Side-chain replacements in a minibinder against an HNH domain-containing protein

The target was an HNH domain-containing protein from Actinomycetes, possibly a single domain of it.

Target sequence: MDRAARLTLAVERQDGCCLWCGRRFGPLIPPTTEHLVPRVKGGPSIAANEAAACRRCNADRGHRGPVEWLAECRNRHGWAPQASLLATLLNALDLELDSMGGHRRARRYLAGQLRRCRSSC

Starting binder sequence: KKELEKLIKAHVEDHNILVKTYEAIYREIKKLEREAKKAGDKAGAKAFDKLNRQLTKVYDAIQDAFVARYNELIAELKAA

The two are predicted to dock like this:
Amino acid sequence: MDRAARLTLAVERQDGCCLWCGRRFGPLIPPTTEHLVPRVKGGPSIAANEAAACRRCNADRGHRGPVEWLAECRNRHGWAPQASLLATLLNALDLELDSMGGHRRARRYLAGQLRRCRSSC
Amino acid sequence: KKELEKLIKAHVEDHNILVKTYEAIYREIKKLEREAKKAGDKAGAKAFDKLNRQLTKVYDAIQDAFVARYNELIAELKAA
């Protein structure tokens, strides 16, 4: 499955809205690939690690952890982050990485995020 | 119908200028924030982060207006 197909699936899971701000994707606000575990932290380019975000949210998040970024998104007026979906995606990614084996950096990073999510998602 | 299509195209082009302008300003402010952090200037870094949040709030309001107008034009096109 190529990157465009993975992005389409991510958009469908999110009901056509940006994971972070909640704005509906469309011609003026197209989706972009959003890595849950950043690539610089060893996050793989697989569907389980890829959500959809608008360009503004993807850029604004930078390399921040998804749970830290979720907290910021909740504090922004008019934003509607999909917190329960994020928790679901992070848990699904944990299972996928465990099944695949390897990815030690990504798995360590994700374990930290899951701990944070239990107290703040 | 053909006139509506021209209006929609021009609207998308104007929106793209807005997006590029915002991204350019955002990147410059982010660069200043990183330089402040590197220099140990925590207060300056916080001020630049706040400035980018304010910039983004203004941008969001303007973009919402572009999206609303886009949706109106598309509805008119579908009705024609």
């Amino acid at each position: 499955m190529d990157r465009a197909a993975r992005l389409t699936l991510a958009v469908e899971r999110q009901d056509g809205c940006c994971l972070w701000c909640g704005r509906r994707f469309g011609p003026l606000i197209p989706p972009t690939t959003e890595h849950l575990v950043p690539r610089v932290k060893g996050g793989p380019s697989i569907a389980a690690n890829e959500a959809a975000a608008c360009r503004r949210c993807n850029a604004d998040r930078g390399h921040r952890g998804p749970v830290e970024w979720l907290a910021e998104c909740r504090n922004r007026h008019g934003w509607a982050p999909q917190a329960s979906l994020l928790a679901t995606l992070l848990n699904a990614l944990d299972l996928e990485l465990d099944s695949m084996g390897g990815h030690r950096r990504a798995r360590r990073y994700l374990a930290g995020q899951l701990r944070r999510c239990r107290s703040s998602c | 119908k053909k006139e509506l299509e021209k209006l929609i195209k021009a609207h998308v082009e104007d929106h793209n200028i807005l997006v590029k302008t915002y991204e350019a300003i955002y990147r410059e402010i982010k660069k200043l924030e990183r330089e402040a952090k590197k220099a140990g200037d925590k207060a300056g870094a916080k001020a630049f982060d706040k400035l980018n949040r304010q910039l983004t709030k203004v941008y969001d309001a303007i973009q919402d207006a572009f999206v609303a107008r886009y949706n109106e034009l598309i509805a008119e096109l579908k009705a024609a």

All structures and effects described here were computed, and none was measured in an experiment.

The first step, Y22F, was expected to leave affinity about unchanged. Tyr22, on the binder's first helix, lay against target Arg56, whereas phenylalanine found no lasting partner. Elsewhere, gains such as a hydrogen bond from binder His15 to the backbone of target Leu28 may have offset losses such as that from binder Tyr26 to target Asp60. The starting design remained the parent, meaning the best design so far and the basis for the next replacement.

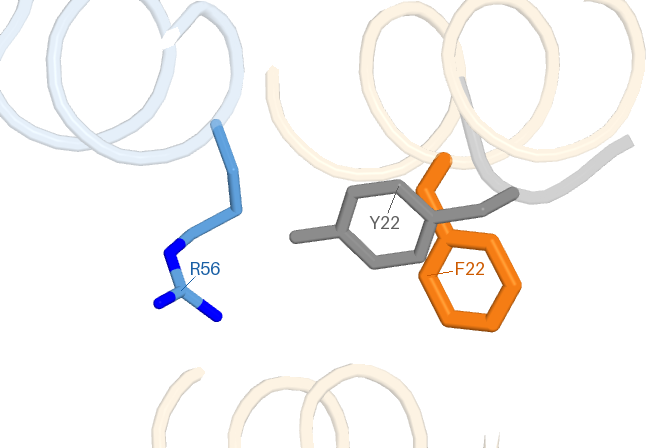
Y22F beside target Arg56, with the old side chain in gray, the new one in orange and the target in blue. In every panel, a dashed line is a polar contact in that particular model; the text follows the consensus of the predictions, so the two can differ.

D60Y, on the second helix, was expected to reduce affinity greatly. Binder Asp60 had formed salt bridges with target Arg23 and Arg56, and the tyrosine variant could not be placed reliably on the target. A bulky, neutral ring was probably a poor substitute for a carboxylate between two positive charges.

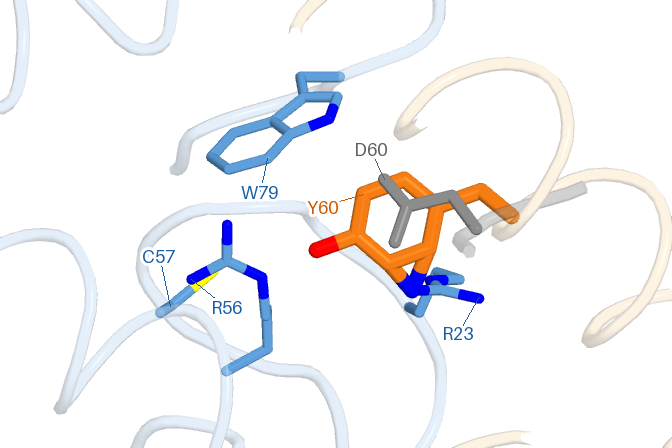
D60Y with target Arg23, Arg56, Cys57 and Trp79.

A large drop in affinity was predicted for R53G. Arg53, on the binder's second helix, had paired with target Glu72. Glycine made no persistent contact, and binder Asp60 also lost its salt bridge to target Arg23. Besides removing a side chain, glycine may have loosened the helix.

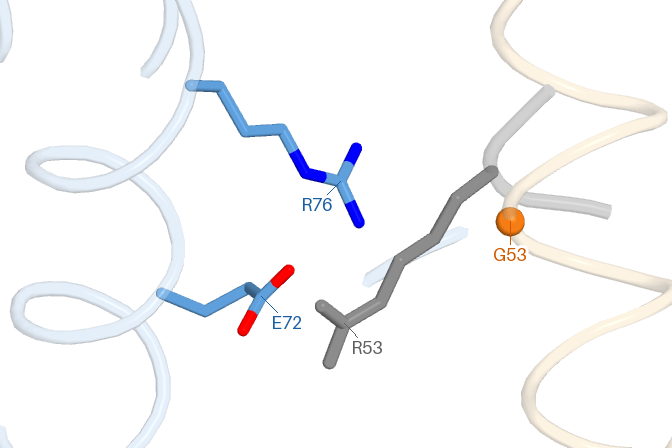
R53G with target Glu72 and Arg76.

The replacement V67W was expected to reduce affinity sharply. Val67, further along the second helix, had rested on Leu28 and Ile29 in a target loop. With tryptophan the binding mode became uncertain, suggesting that this hydrophobic patch had room for a compact side chain but not for an indole.

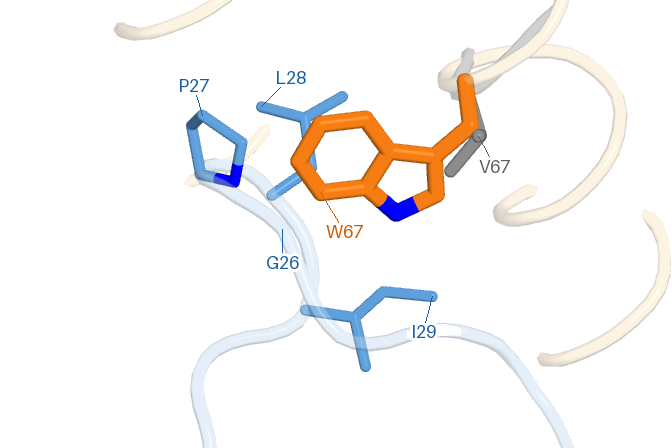
V67W laid onto the parent's pose, with target Gly26, Pro27, Leu28 and Ile29.

With D60K, expected affinity fell steeply. The acid that bridged target Arg23 and Arg56 became a base, and no dependable arrangement of the complex emerged. Repulsion between the lysine and these arginines was a likely cause.

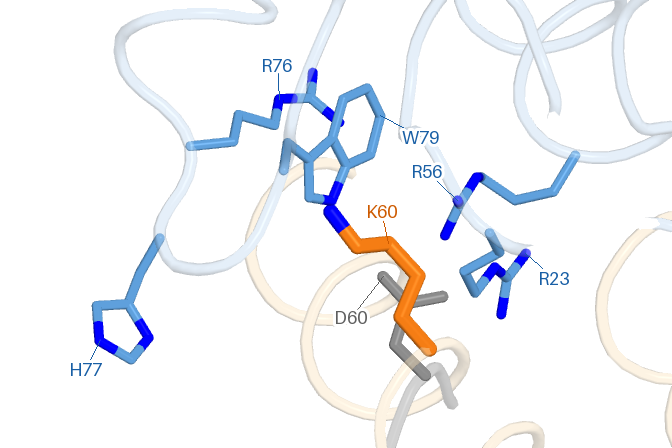
D60K laid onto the parent's pose, with target residues including Arg23 and Arg56.

Y70E was expected to reduce affinity by a wide margin. The ring of Tyr70, on the second helix, had covered target Pro27 and Leu28, while the glutamate variant had no well-defined position on the target. A carboxylate is costly to remove from water and presumably could not replace a ring on this nonpolar surface.

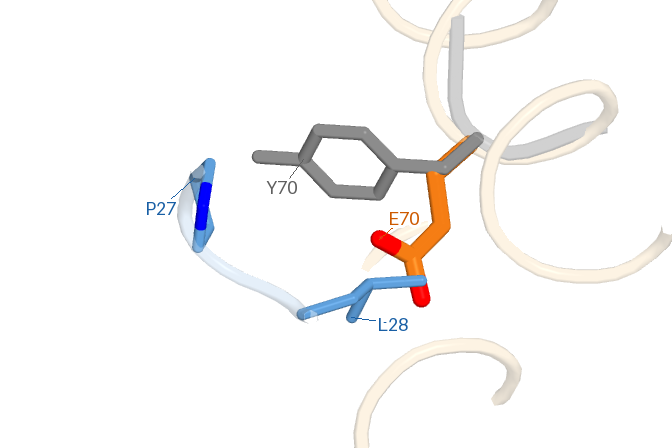
Y70E laid onto the parent's pose, with target Pro27 and Leu28.

For H15R, the prediction was a severe reduction in affinity. His15 had reached from the first helix to target Leu28, and with arginine the complex could not be modelled with confidence. The longer, charged side chain may have been hard to accommodate beside the hydrophobic loop.

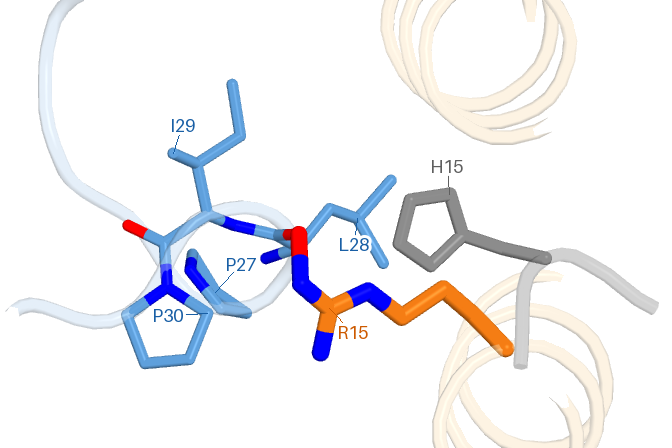
H15R with target Pro27, Leu28, Ile29 and Pro30.

K50E was expected to enhance affinity. Neither lysine nor glutamate at this second-helix position held a steady contact with the target, so the effect appeared indirect. Neighboring binder Asp49 gained a salt bridge and a backbone hydrogen bond to target Arg76, and binder Lys30 no longer sat near the like charge of target Arg64. Exchanging a positive charge for a negative one plausibly suited this arginine-rich surface. The variant became the parent.

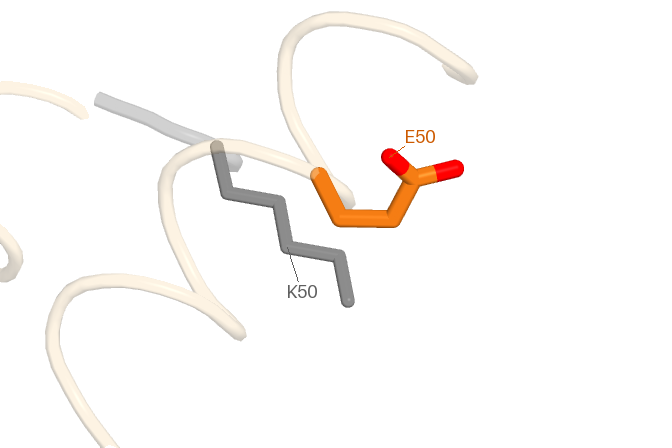
K50E, with no target residue close enough to be drawn.

On the new parent, Q63Y was expected to reduce affinity greatly. Gln63, on the second helix, had both hydrogen-bonded to target Arg23 and leaned on target Ile29. The tyrosine variant gave no trustworthy pose, perhaps because a rigid ring could not serve both partners.

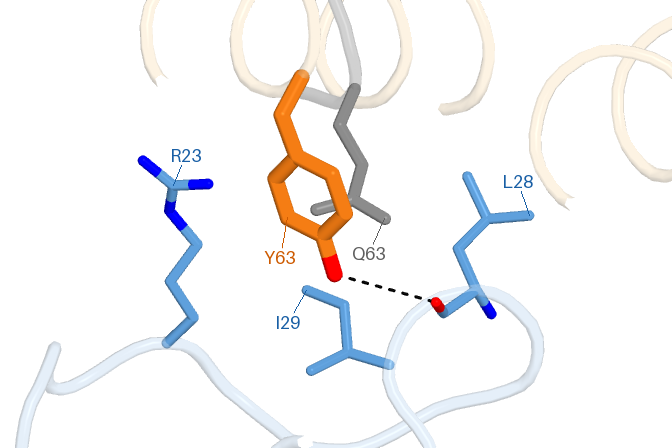
Q63Y with target Arg23, Leu28 and Ile29.

Q63F brought a large loss of predicted affinity as well, and again left the binder's placement unresolved. Phenylalanine might have suited target Ile29, but it was bulkier than glutamine and offered no side-chain hydrogen bond to target Arg23.

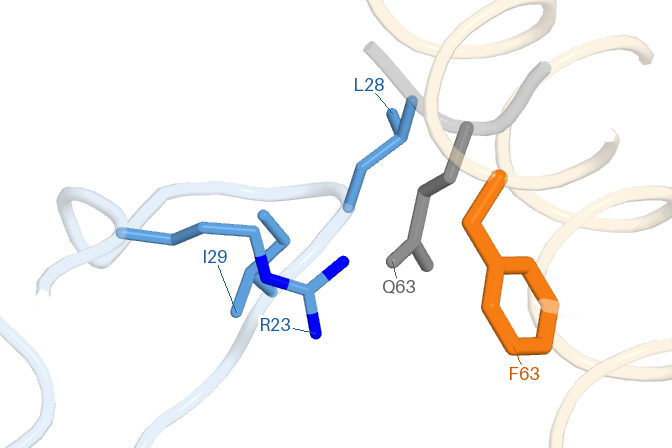
Q63F with target Arg23, Leu28 and Ile29.

The step Q63D was also expected to reduce affinity steeply. Although an acid could in principle pair with target Arg23, no reliable complex was obtained, so bulk alone could not explain the results at this position. Together, the three replacements suggested a need for glutamine's combination of reach, flexibility and a neutral polar tip.

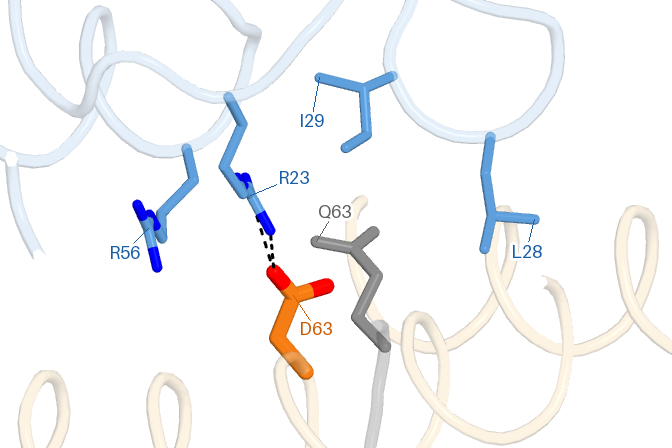
Q63D with target Arg23, Leu28, Ile29 and Arg56.

T56H was expected to reduce affinity. Thr56, on the second helix, only grazed target Arg56 and His77 in the parent. Histidine pressed against both and hydrogen-bonded to target Asp60 and His77, so the contacts did not explain the decline. One possibility was that burying a polar ring cost more than the new bonds returned.

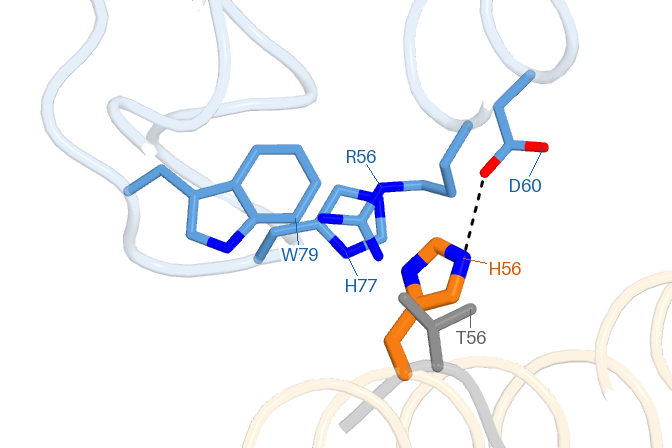
T56H with target Arg56, Asp60, His77 and Trp79.

T56I, at the same position, was expected to enhance affinity. Isoleucine turned threonine's glancing contact with target Arg56 into firm packing. An arginine has a nonpolar stem as well as a charged tip, and a hydrophobic side chain may have matched it better than either threonine or histidine. T56I joined K50E in the parent.

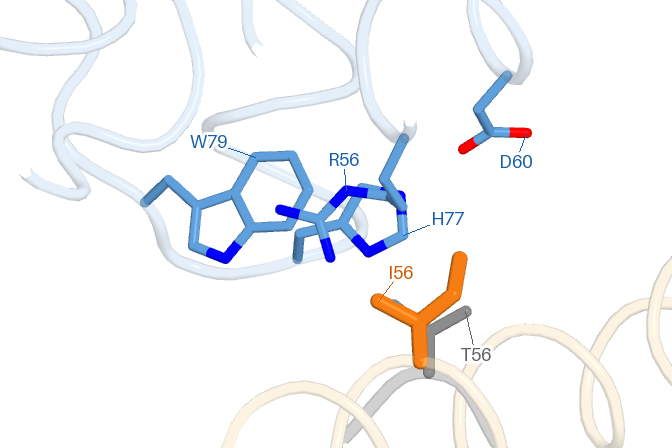
T56I with target Arg56, Asp60, His77 and Trp79.

Enhanced affinity was predicted for R53F. In this parent, binder Arg53 lay against target Arg76, a residue of like charge, whereas phenylalanine contacted both Arg76 and His77 of the target. Binder Glu50 gained a salt bridge to target Arg76, and binder Ile56 and Tyr59 gained packing against target Asp60 and Arg56, respectively, although binder Asp49 lost its backbone hydrogen bond. The ring probably supplied a broad surface, which glycine had lacked, without arginine's positive charge. R53F was carried forward.

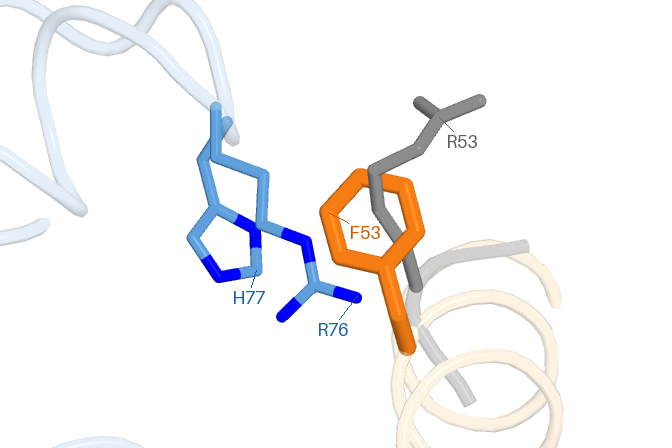
R53F with target Arg76 and His77.

Y59M was expected to reduce affinity relative to this parent. Tyr59, on the second helix, had lain along target Arg56, and methionine kept no stable contact. Binder Ile56 picked up target His77, but binder Gln63 lost its packing with target Ile29, and binder Asp64 lost a salt bridge to target Arg23. A flat ring seemed to support Arg56 better than a flexible chain did.

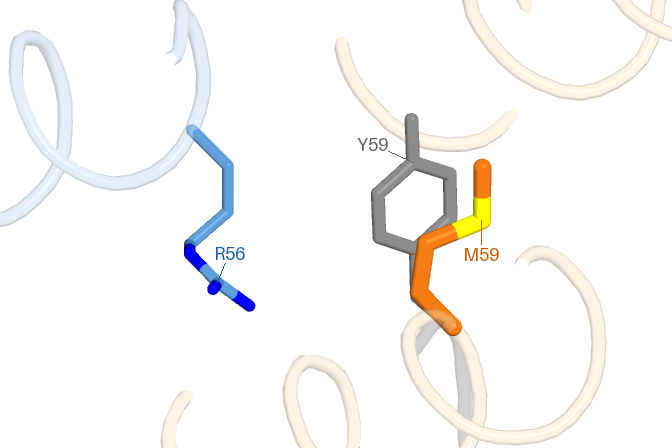
Y59M with target Arg56.

Little change in affinity was expected from V12T. Valine and threonine, which are similar in shape, each only brushed target Leu28 from the first helix. Added polarity apparently mattered little at this edge of the interface, and the parent was kept.

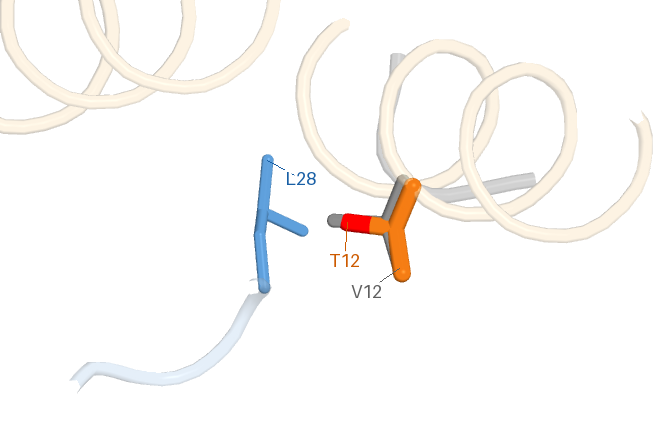
V12T with target Leu28.

The replacement E23M reduced the expected affinity. Glu23, on the first helix, had formed a salt bridge with target Arg55, while methionine nestled against target Arg55 and Ala59. Binder Tyr22 also gained a hydrogen bond to target Asp60, and binder Ile56 reached target His77. These additions apparently did not make up for the lost charge pair.

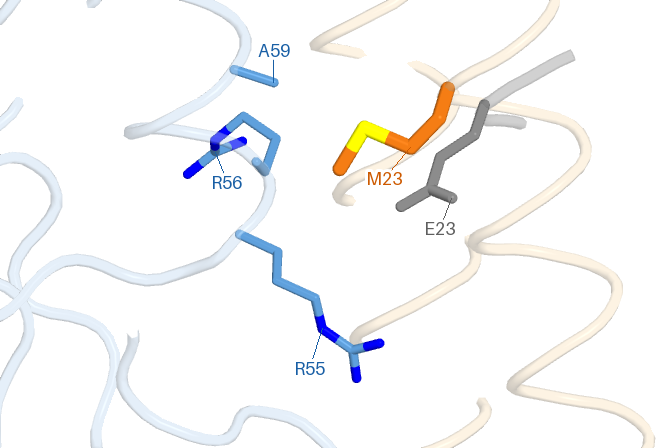
E23M with target Arg55, Arg56 and Ala59.

D60Q was expected to reduce affinity greatly. In place of the salt bridges to target Arg23 and Arg56, glutamine made only faint contact with target Arg56 and Trp79. The binder shifted, and its Ile56 came away from target Asp60. Since aromatic, basic and neutral polar replacements all fared badly, the negative charge was probably what mattered at binder position 60.

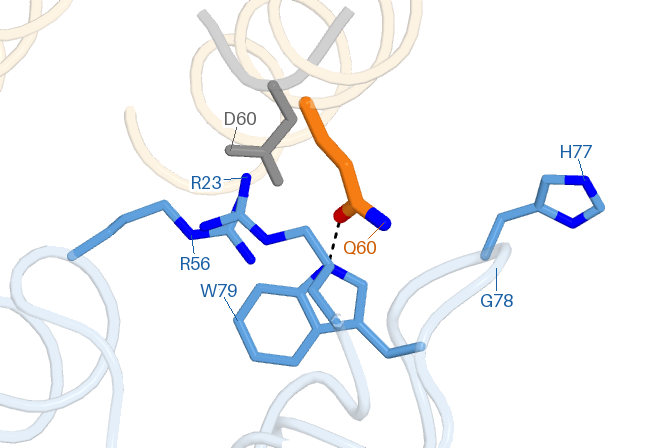
D60Q with target residues including Arg23, Arg56 and Trp79.

The best design overall carried K50E, T56I and R53F. Its interface was modelled with confidence, and the three replacements together were expected to enhance affinity greatly over the start.

Final binder sequence: KKELEKLIKAHVEDHNILVKTYEAIYREIKKLEREAKKAGDKAGAKAFDELNFQLIKVYDAIQDAFVARYNELIAELKAA

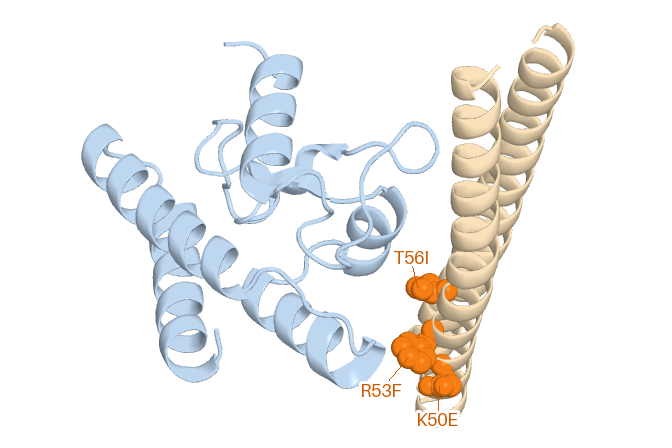
The whole final complex, with the target in pale blue, the binder in pale orange and the side chains that differ from the start as orange spheres.

The predictions favored a binder that met this target's arginines with acids. Binder Asp60 bridged target Arg23 and Arg56 and tolerated none of the replacements tried. Around it, binder Glu23 paired with target Arg55, binder Asp64 with target Arg23, and binder Asp49 and Glu50 with target Arg76. Nonpolar packing complemented these charges, with an aromatic ring at binder position 53 against target Arg76 and His77, and a branched hydrophobic residue at 56 and a tyrosine at 59 against target Arg56.

Along the target loop from Pro27 to Ile29, the predictions favored keeping the binder's histidine at 15, glutamine at 63, compact valine at 67 and aromatic ring at 70. They disfavored extra bulk or new charge against that loop, removal of the acids at binder positions 23 and 60, glycine at 53 and histidine at 56. Added contacts alone did not ensure higher predicted affinity, which seemed to depend on how well each side chain matched the chemistry it faced.